A surface that mixes hydrophobic side chains, exposed backbone and ionizable groups poses a chemical problem: a binder must cover the nonpolar parts while offering partners to the polar groups it takes away from water. Here that surface spans helices, strands and loops of a ribosomal protein S18 acetylase RimI-like enzyme, and the binder is an antibody Fv.

Target sequence: MTIMAPLGYELAAGIPSVDDYVRLRVAAGLGGRTQEAAAAGLPNTWFGVLVAHQKEVVGMGRIIGDGGCFFQIVDMAVDPRHQGKGLGQCIMRALVEHLKAHAPDSAYISLIAVRRAQSLYERFGFRPTRGLGMSLDLS

Starting heavy and light chains: VH: QVQLVQSGAEVKKPGASVKVSCKAFGYTFTSHDIHWVRQAPGQGLEWVGWINPYTGKTNYAQKFQGRVTMTRDTSISTAYMELSRLRSDDTAVYYCARFVRPGMLFDIWGQGTMVTVSS VL: DIQMTQSPSSVSASVGDRVTIACRASESILSQLNWYQQRPGKAPQLLIYAASRLASGVPSRFSGSGSGTDFTLTINSLQPEDFATYYCQQYNFNIVTFGGGTKLEIK

Computed backbone of the complex, before any changes:
């Protein structure tokens, strides 16, 4: 299966630079991460996808996990200047196709959906969990 | 120390099959895909395919579809590549290599296995 | 599949020279290109990843640059141990492609 970006965009497997990562999170309204946290965390990405426009990285998505039992899609972000053009869908398709090719049959795959992105994730078969999602804020 | 140790050199006749082994040491074998790459004498590197040793799932270069089979035995941390219907242009050194995410790169290579196909 | 084209196929240079090796992808791979060094009779070894980042233990005389389709490996102040063949490599859609290699001969 060939995964293609919309006309004018380029799709590749990879992780963003720390600078692109921090910029994209802030631009997409996901909140920042420190440079130190990004530098420590990005190398532990299981699989990542980037979208570029004219060689500028304008979209990303990442899978973290143990490579076997648990995987989580994180950092789904598209620069606001490029939203509404199907970039989120092509990123999700690339991530899901990689999971289908590499993840074990019993893997649990999750994400935390912001409300406005719920319909995107549902197109790829994500549904609200049976259990209650919970989080801890250390700050 | 992390290393990949391959089986010894093989001499085969055209039409035969060869099975090369690649044993992993010093890391959790199932945590990394194993790729196979070959190199004919005096030529460049040619990718053959990969196996995910945890799931057993594989992906092969189009050129080798139908002739290559990659398997593994997780109990002895060993990956295998079998190439059938051998011909003289399959003469090459066959490497196994450990695939690393997220850089999509090969950080550890086996020493190589020479497979010679001659009549 | 993405084709990777390296040039030149071989180059002769003297110790102390600056050598530049090119790699071109048939379509954009952003900065997701890796370089390997293969000394005669040995397995390849990772040299550069993500187009420009040096692998652990690699001397600073090696550098990489480029993005999109055009990439360059540069060796400043060539040393005798740099006699080797160099390969670029990309990964996309579960497929790996290597460049054809550049053989560096030191006079």
């Amino acid at each position: 299966m060939t995964i293609m970006a919309p006309l004018g965009y380029e799709l590749a497997a990879g992780i963003p630079s720390v600078d692109d990562y921090v910029r994209l999170r802030v631009a997409a309204g996901l909140g920042g991460r420190t440079q130190e946290a990004a530098a420590a965390g990005l190398p532990n990405t299981w699989f990542g996808v980037l979208v570029a426009h004219q060689k500028e990285v304008v979209g990303m998505g990442r899978i973290i996990g143990d490579g076997g039992c648990f995987f989580q899609i994180v950092d789904m972000a598209v620069d606001p200047r490029h939203q509404g053009k199907g970039l989120g869908q092509c990123i999700m398709r690339a991530l899901v196709e990689h999971l289908k090719a590499h993840a074990p049959d019993s893997a649990y795959i999750s994400l935390i959906a912001v409300r406005r992105a719920q319909s995107l994730y549902e197109r790829f078969g994500f549904r609200p969990t049976r259990g209650l999602g919970m989080s801890l804020d250390l700050s | 120390q992390v290393q990949l140790v391959q089986s010894g050199a093989e001499v085969k006749k055209p039409g035969a099959s060869v099975k090369v082994s690649c044993k992993a040491f010093g890391y959790t074998f199932t945590s990394h895909d194993i790729h196979w790459v070959r190199q004919a004498p005096g030529q460049g590197l040619e990718w053959v395919g990969w196996i995910n040793p945890y799931t057993g799932k594989t992906n092969y270069a189009q050129k080798f579809q139908g002739r290559v089979t990659m398997t593994r035995d997780t109990s002895i941390s060993t990956a295998y590549m079998e190439l059938s219907r051998l011909r003289s242009d399959d003469t090459a050194v066959y490497y196994c290599a450990r695939f690393v995410r997220p850089g999509m790169l090969f950080d550890i290579w086996g020493q190589g296995t020479m497979v010679t196909v001659s009549s | 599949d993405i084709q990777m084209t390296q040039s030149p196929s071989s180059v002769s240079a003297s110790v102390g020279d600056r050598v530049t090796i090119a790699c071109r992808a048939s379509e954009s791979i952003l900065s997701q290109l890796n370089w390997y060094q293969q000394r005669p009779g040995k397995a390849p070894q990772l040299l550069i990843y993500a187009a420009s980042r040096l692998a652990s233990g690699v001397p600073s005389r090696f550098s990489g640059s480029g993005s999109g389709t055009d990439f360059t490996l540069t060796i400043n102040s060539l040393q005798p141990e740099d006699f080797a063949t160099y390969y670029c490599q990309q990964y996309n859609f579960n497929i790996v492609t290597f460049g054809g290699g550049t053989k560096l001969e030191i006079k």

Every structure and outcome here is computed, and none is measured. Numbering runs sequentially along each chain. Each variant is compared with the parent, the best design so far.

## Heavy Pro102Gly

Problem: Heavy Pro102, in CDR-H3, rests against target Ile15, Pro43 and Thr45. What happens when glycine takes its place?

Solution: The variant is predicted to bind far more weakly, and no reliable complex emerges. Removing the ring probably costs both nonpolar contact and loop rigidity.

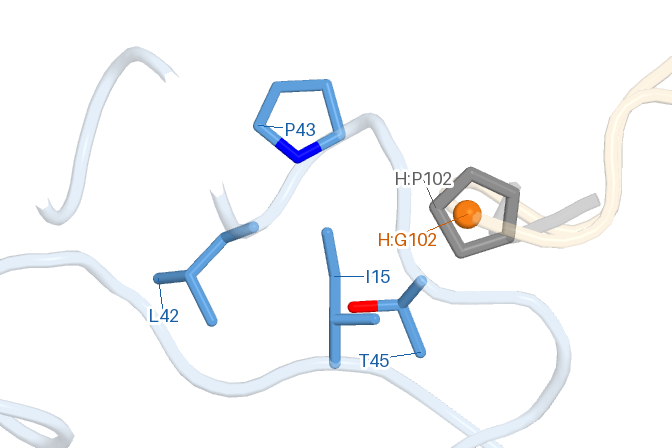
Heavy Pro102Gly, with the old side chain gray, the new residue orange, and target Ile15, Leu42, Pro43 and Thr45 blue. The close-ups each come from a single predicted structure, whose polar contacts are dashed; the text goes by what most predictions agree on, which may be fewer bonds.

## Light Tyr91Ile

Problem: Light Tyr91, in CDR-L3, touches target Ala13. How does isoleucine compare?

Solution: It scores far below the parent, and its position on the target is uncertain. A short, branched side chain may be unable to fill the space of the flat ring.

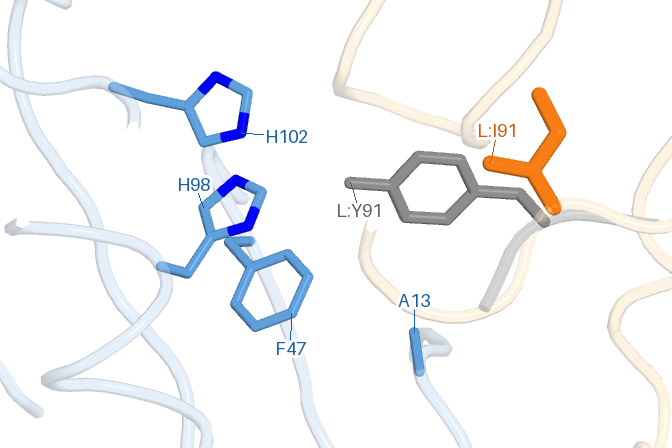
Light Tyr91Ile with target Ala13, Phe47, His98 and His102.

## Heavy Tyr54Phe

Problem: Heavy Tyr54, in CDR-H2, lies against target Pro104. What does removing its hydroxyl do?

Solution: The substitution is predicted to be beneficial, and this variant becomes the parent. Phe54 keeps the Pro104 contact, while heavy Lys57 gains a salt bridge to target Asp105. The ring alone seems sufficient against proline, and the new charge pair may contribute.

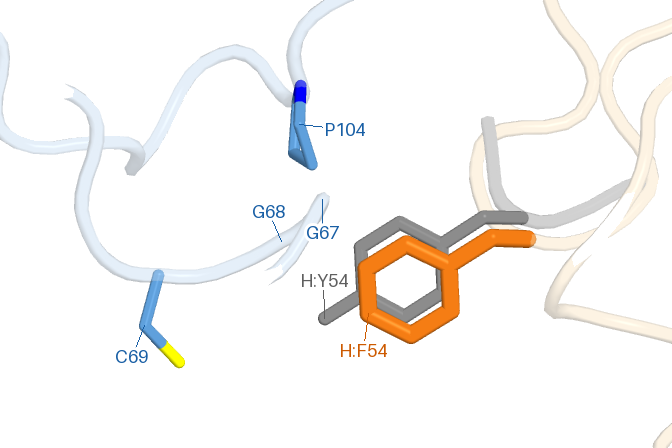
Heavy Tyr54Phe with target Gly67, Gly68, Cys69 and Pro104.

## Light Phe93Ser

Problem: In this parent, light Phe93 of CDR-L3 contacts target Leu11, Ala12, Phe47 and Ala94. How does serine fare there?

Solution: Serine is predicted to be strongly deleterious, leaving no dependable binding geometry. A small polar group presumably cannot cover this hydrophobic patch.

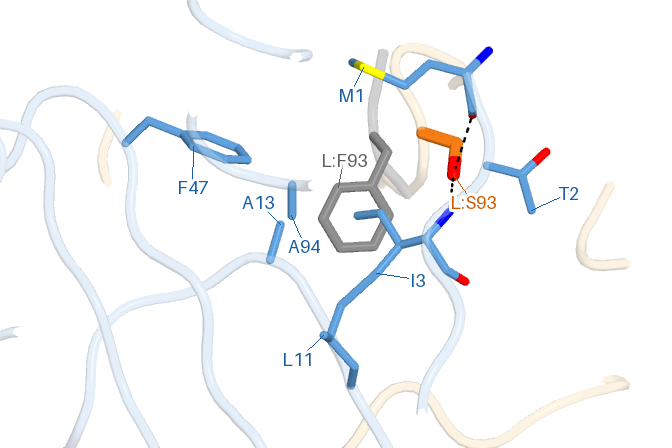
Light Phe93Ser with target Ile3, Leu11, Phe47 and Ala94.

## Light Asn94Pro

Problem: Light Asn94, also in CDR-L3, hydrogen-bonds to target His98 and His102. What follows if it becomes proline?

Solution: The variant scores far below the parent and cannot be placed with confidence. Proline's side chain cannot hydrogen-bond to the histidines, and its constrained backbone may also distort the loop.

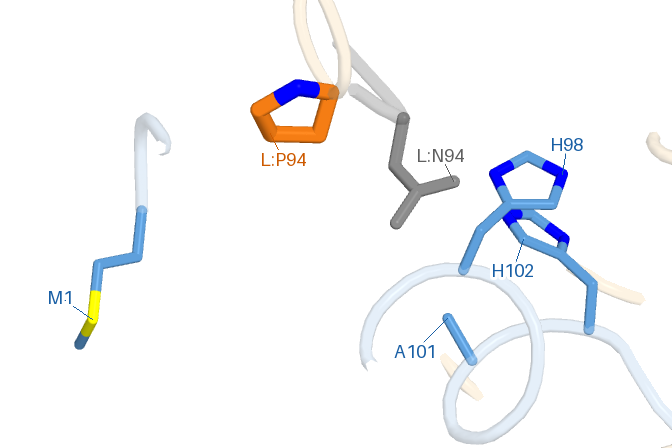
Light Asn94Pro with target His98, Ala101 and His102.

## Heavy Trp50Ser

Problem: Heavy Trp50, in CDR-H2, leans on target His102. What is the effect of exchanging it for serine?

Solution: The exchange is predicted to be harmful. Ser50 makes no lasting target contact. Although light Tyr91 now reaches target His98, heavy Arg101 loses its hydrogen bond to target His102 and light Phe93 leaves target Ala12. The large indole probably helps seat His102 among its partners.

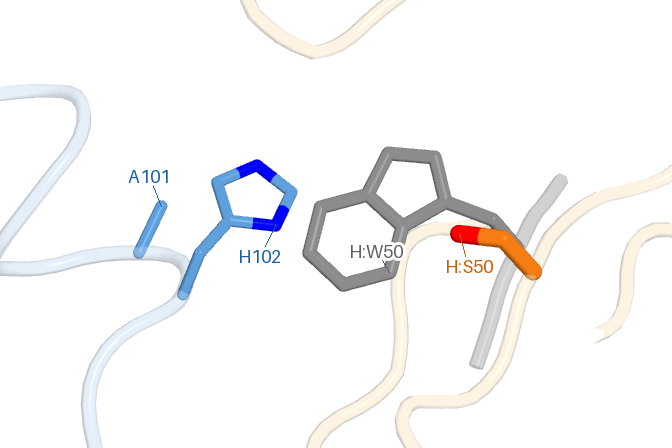
Heavy Trp50Ser with target Ala101 and His102.

## Heavy Thr55Trp

Problem: Heavy Thr55, in CDR-H2, shares target Pro104 with heavy Phe54. What does tryptophan do here?

Solution: This variant is predicted to bind much more weakly. With no trustworthy complex to inspect, one plausible reading is that the indole is too bulky to fit beside the target loop.

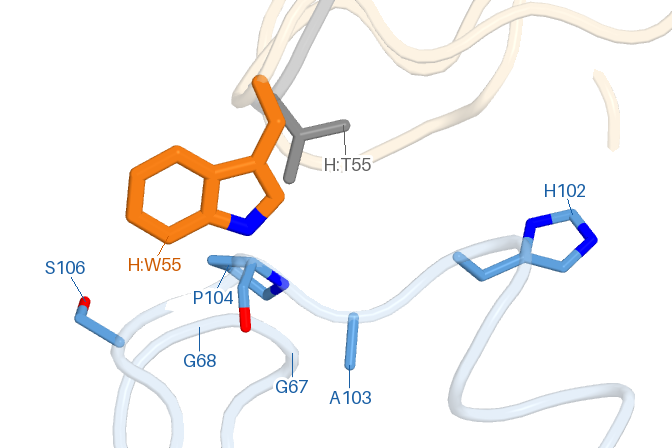
Heavy Thr55Trp, laid onto the parent's pose, with target His102, Ala103, Pro104 and Ser106.

## Light Tyr91Ile with heavy Phe54

Problem: Light Tyr91 still touches target Ala13 now that the parent carries heavy Phe54. How does isoleucine fare in this background?

Solution: It is again predicted to be very harmful, with no settled binding mode. The repeat suggests a need for tyrosine's size or shape, whichever ring occupies heavy position 54.

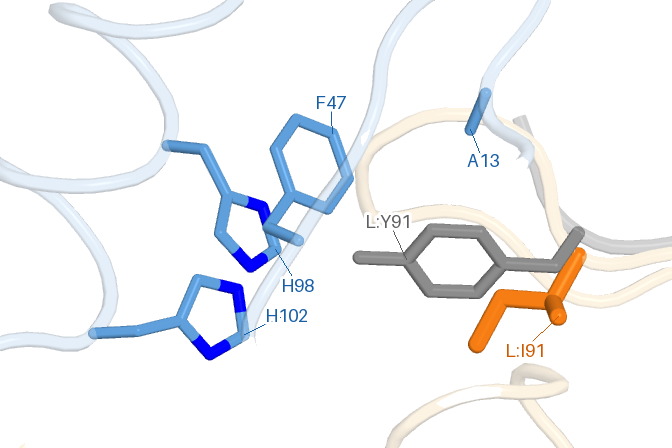
Light Tyr91Ile with target Ala13, Phe47, His98 and His102.

## Light Leu30Phe

Problem: Light Leu30, in CDR-L1, sits on target strand residues Glu10, Ala12, Leu50 and Ala52. How does a larger hydrophobe, phenylalanine, compare?

Solution: Phenylalanine scores far below the parent, and the arrangement of the complex is unresolved. Both residues are nonpolar, so shape is the likely difficulty: the rigid ring may not fit where leucine does.

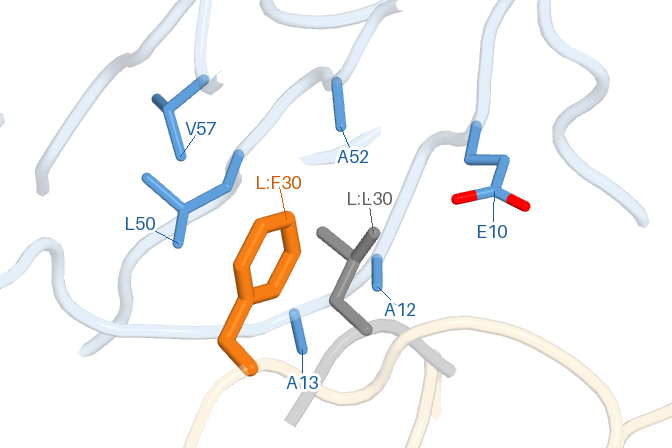
Light Leu30Phe with target Glu10, Ala12, Leu50 and Ala52.

## Heavy Asn52Val

Problem: Heavy Asn52, in CDR-H2, hydrogen-bonds to the backbone of target His102. What happens with nonpolar valine instead?

Solution: The variant is predicted to bind more tightly and becomes the parent. Val52 nestles against His102, while light Phe93 gains target Ile3 and gives up target Ala12 and Phe47. Asparagine's hydrogen bond may barely repay the cost of stripping water from its amide, a cost valine avoids.

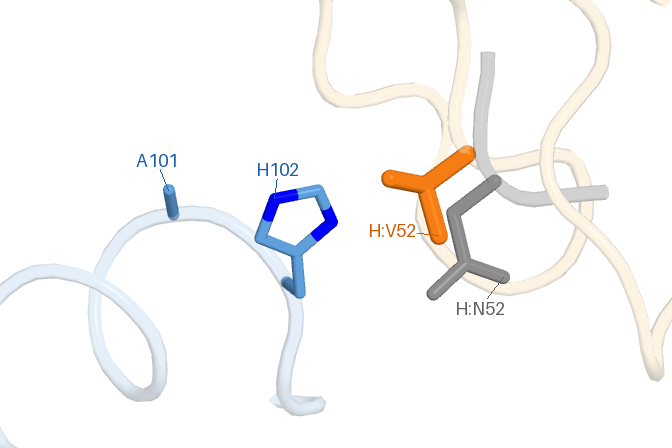
Heavy Asn52Val with target Ala101 and His102.

## Heavy Trp50Val

Problem: Heavy Trp50 now covers target Ala101 as well as His102. What does valine do at this position?

Solution: Valine is predicted to be deleterious. It has no persistent contact with the target. Heavy Lys57 loses its bonds to target Ala103 and Asp105, and light Gln32 leaves target Ala13, though light Phe93 gains target Ala12, Ala13 and Phe47. Since serine and valine both fall short, tryptophan's reach probably matters.

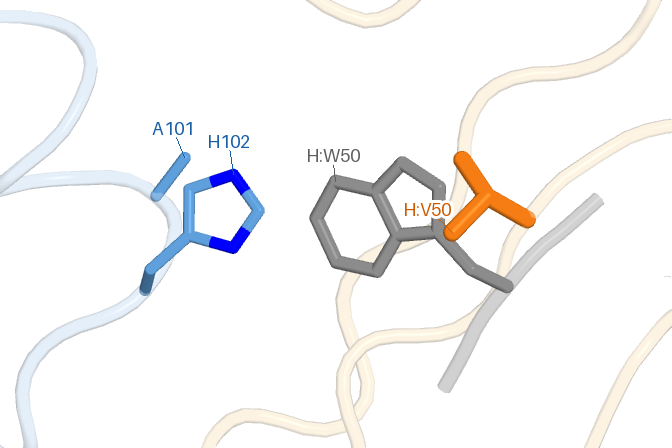
Heavy Trp50Val with target Ala101 and His102.

## Light Ser28Tyr

Problem: Light Ser28, in CDR-L1, touches and hydrogen-bonds to target Glu10. What if tyrosine supplies the hydroxyl instead?

Solution: The variant scores below the parent. Tyr28 contacts target Glu10, Ala52 and Lys55 and bonds to the Lys55 backbone, but the Glu10 hydrogen bond disappears. Light Leu30 also loses target Ala52, and heavy Lys57 its bond to the target Ala103 backbone. The added contacts apparently do not make up for those displaced.

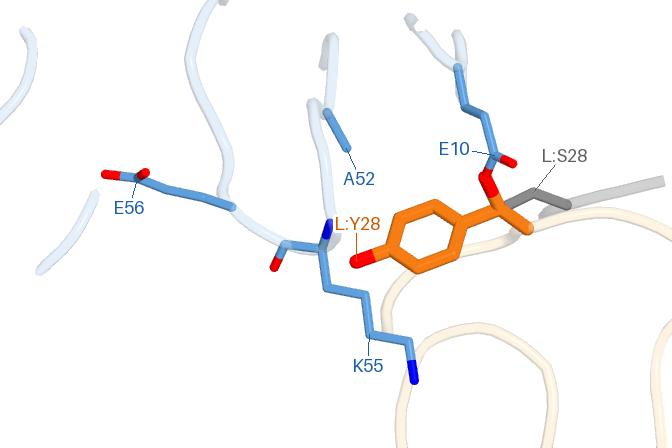
Light Ser28Tyr with target Glu10, Ala52, Lys55 and Glu56.

## Light Ser28Val

Problem: Light Ser28 remains hydrogen-bonded to target Glu10 in the parent. How does compact valine compare?

Solution: The variant is predicted to bind more weakly. Val28 touches Glu10 without a hydrogen bond. Light Leu30 and Phe93 gain contacts, whereas heavy Thr55, Lys57 and Pro102 lose some. Both substitutions at this position give up the Glu10 bond, suggesting that serine's hydroxyl is well placed.

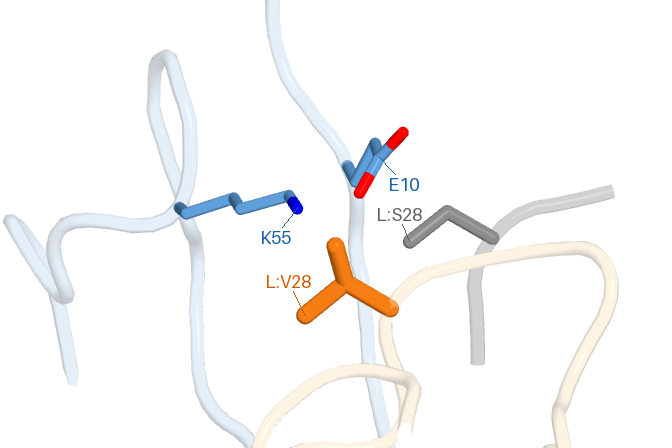
Light Ser28Val with target Glu10 and Lys55.

## Light Asn94Glu

Problem: Light Asn94 still hydrogen-bonds to target His98 and His102. What does negatively charged glutamate do there?

Solution: The substitution is predicted to be helpful and is kept. Glu94 bonds to the same histidines, light Phe93 gains contact with target Ala94, and heavy Arg101 loses its bond to target His102. A carboxylate may accept hydrogen bonds from histidine more strongly than an amide does, which would also fit the poor showing of proline.

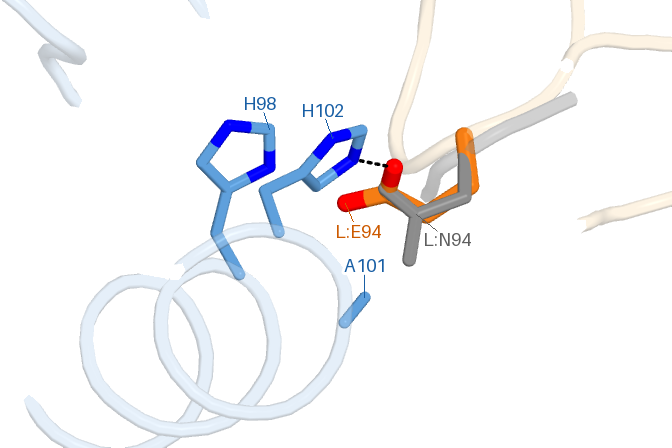
Light Asn94Glu with target His98, Ala101 and His102.

## What this target wants

The best design carries heavy Asn52Val + heavy Tyr54Phe + light Asn94Glu and is predicted to bind far more tightly than the start, with a confidently modelled interface.

Final sequences: VH: QVQLVQSGAEVKKPGASVKVSCKAFGYTFTSHDIHWVRQAPGQGLEWVGWIVPFTGKTNYAQKFQGRVTMTRDTSISTAYMELSRLRSDDTAVYYCARFVRPGMLFDIWGQGTMVTVSS VL: DIQMTQSPSSVSASVGDRVTIACRASESILSQLNWYQQRPGKAPQLLIYAASRLASGVPSRFSGSGSGTDFTLTINSLQPEDFATYYCQQYNFEIVTFGGGTKLEIK

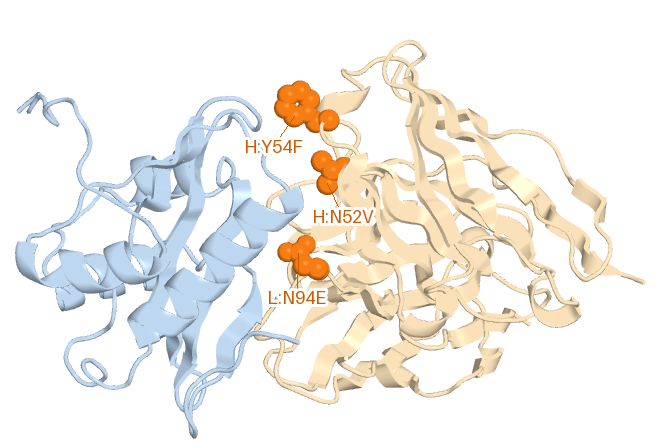
The whole final complex, with the target pale blue, the binder pale orange and the side chains that differ from the start as orange spheres.

The predictions favor surrounding target His98 and His102 with both polar partners and nonpolar cover. Light Glu94, heavy Asp33 and heavy Arg101 supply hydrogen bonds, while a large aromatic at heavy 50 and a compact hydrophobe at heavy 52 cover His102. Nearby, target Pro104 suits phenylalanine at heavy 54 and a small residue at heavy 55, and heavy Lys57 pairs with target Asp105. The roles of Asp33, Lys57 and Arg101 rest on modelled contacts alone, since no variant changes them.

Elsewhere, the predictions favor proline at heavy 102, aromatic rings at light 91 and 93, leucine at light 30, and a short hydrogen-bond donor at light 28 facing target Glu10. They argue against shrinking the aromatics at heavy 50, light 91 or light 93, adding bulky rings at heavy 55, light 28 or light 30, and placing glycine at heavy 102 or proline at light 94.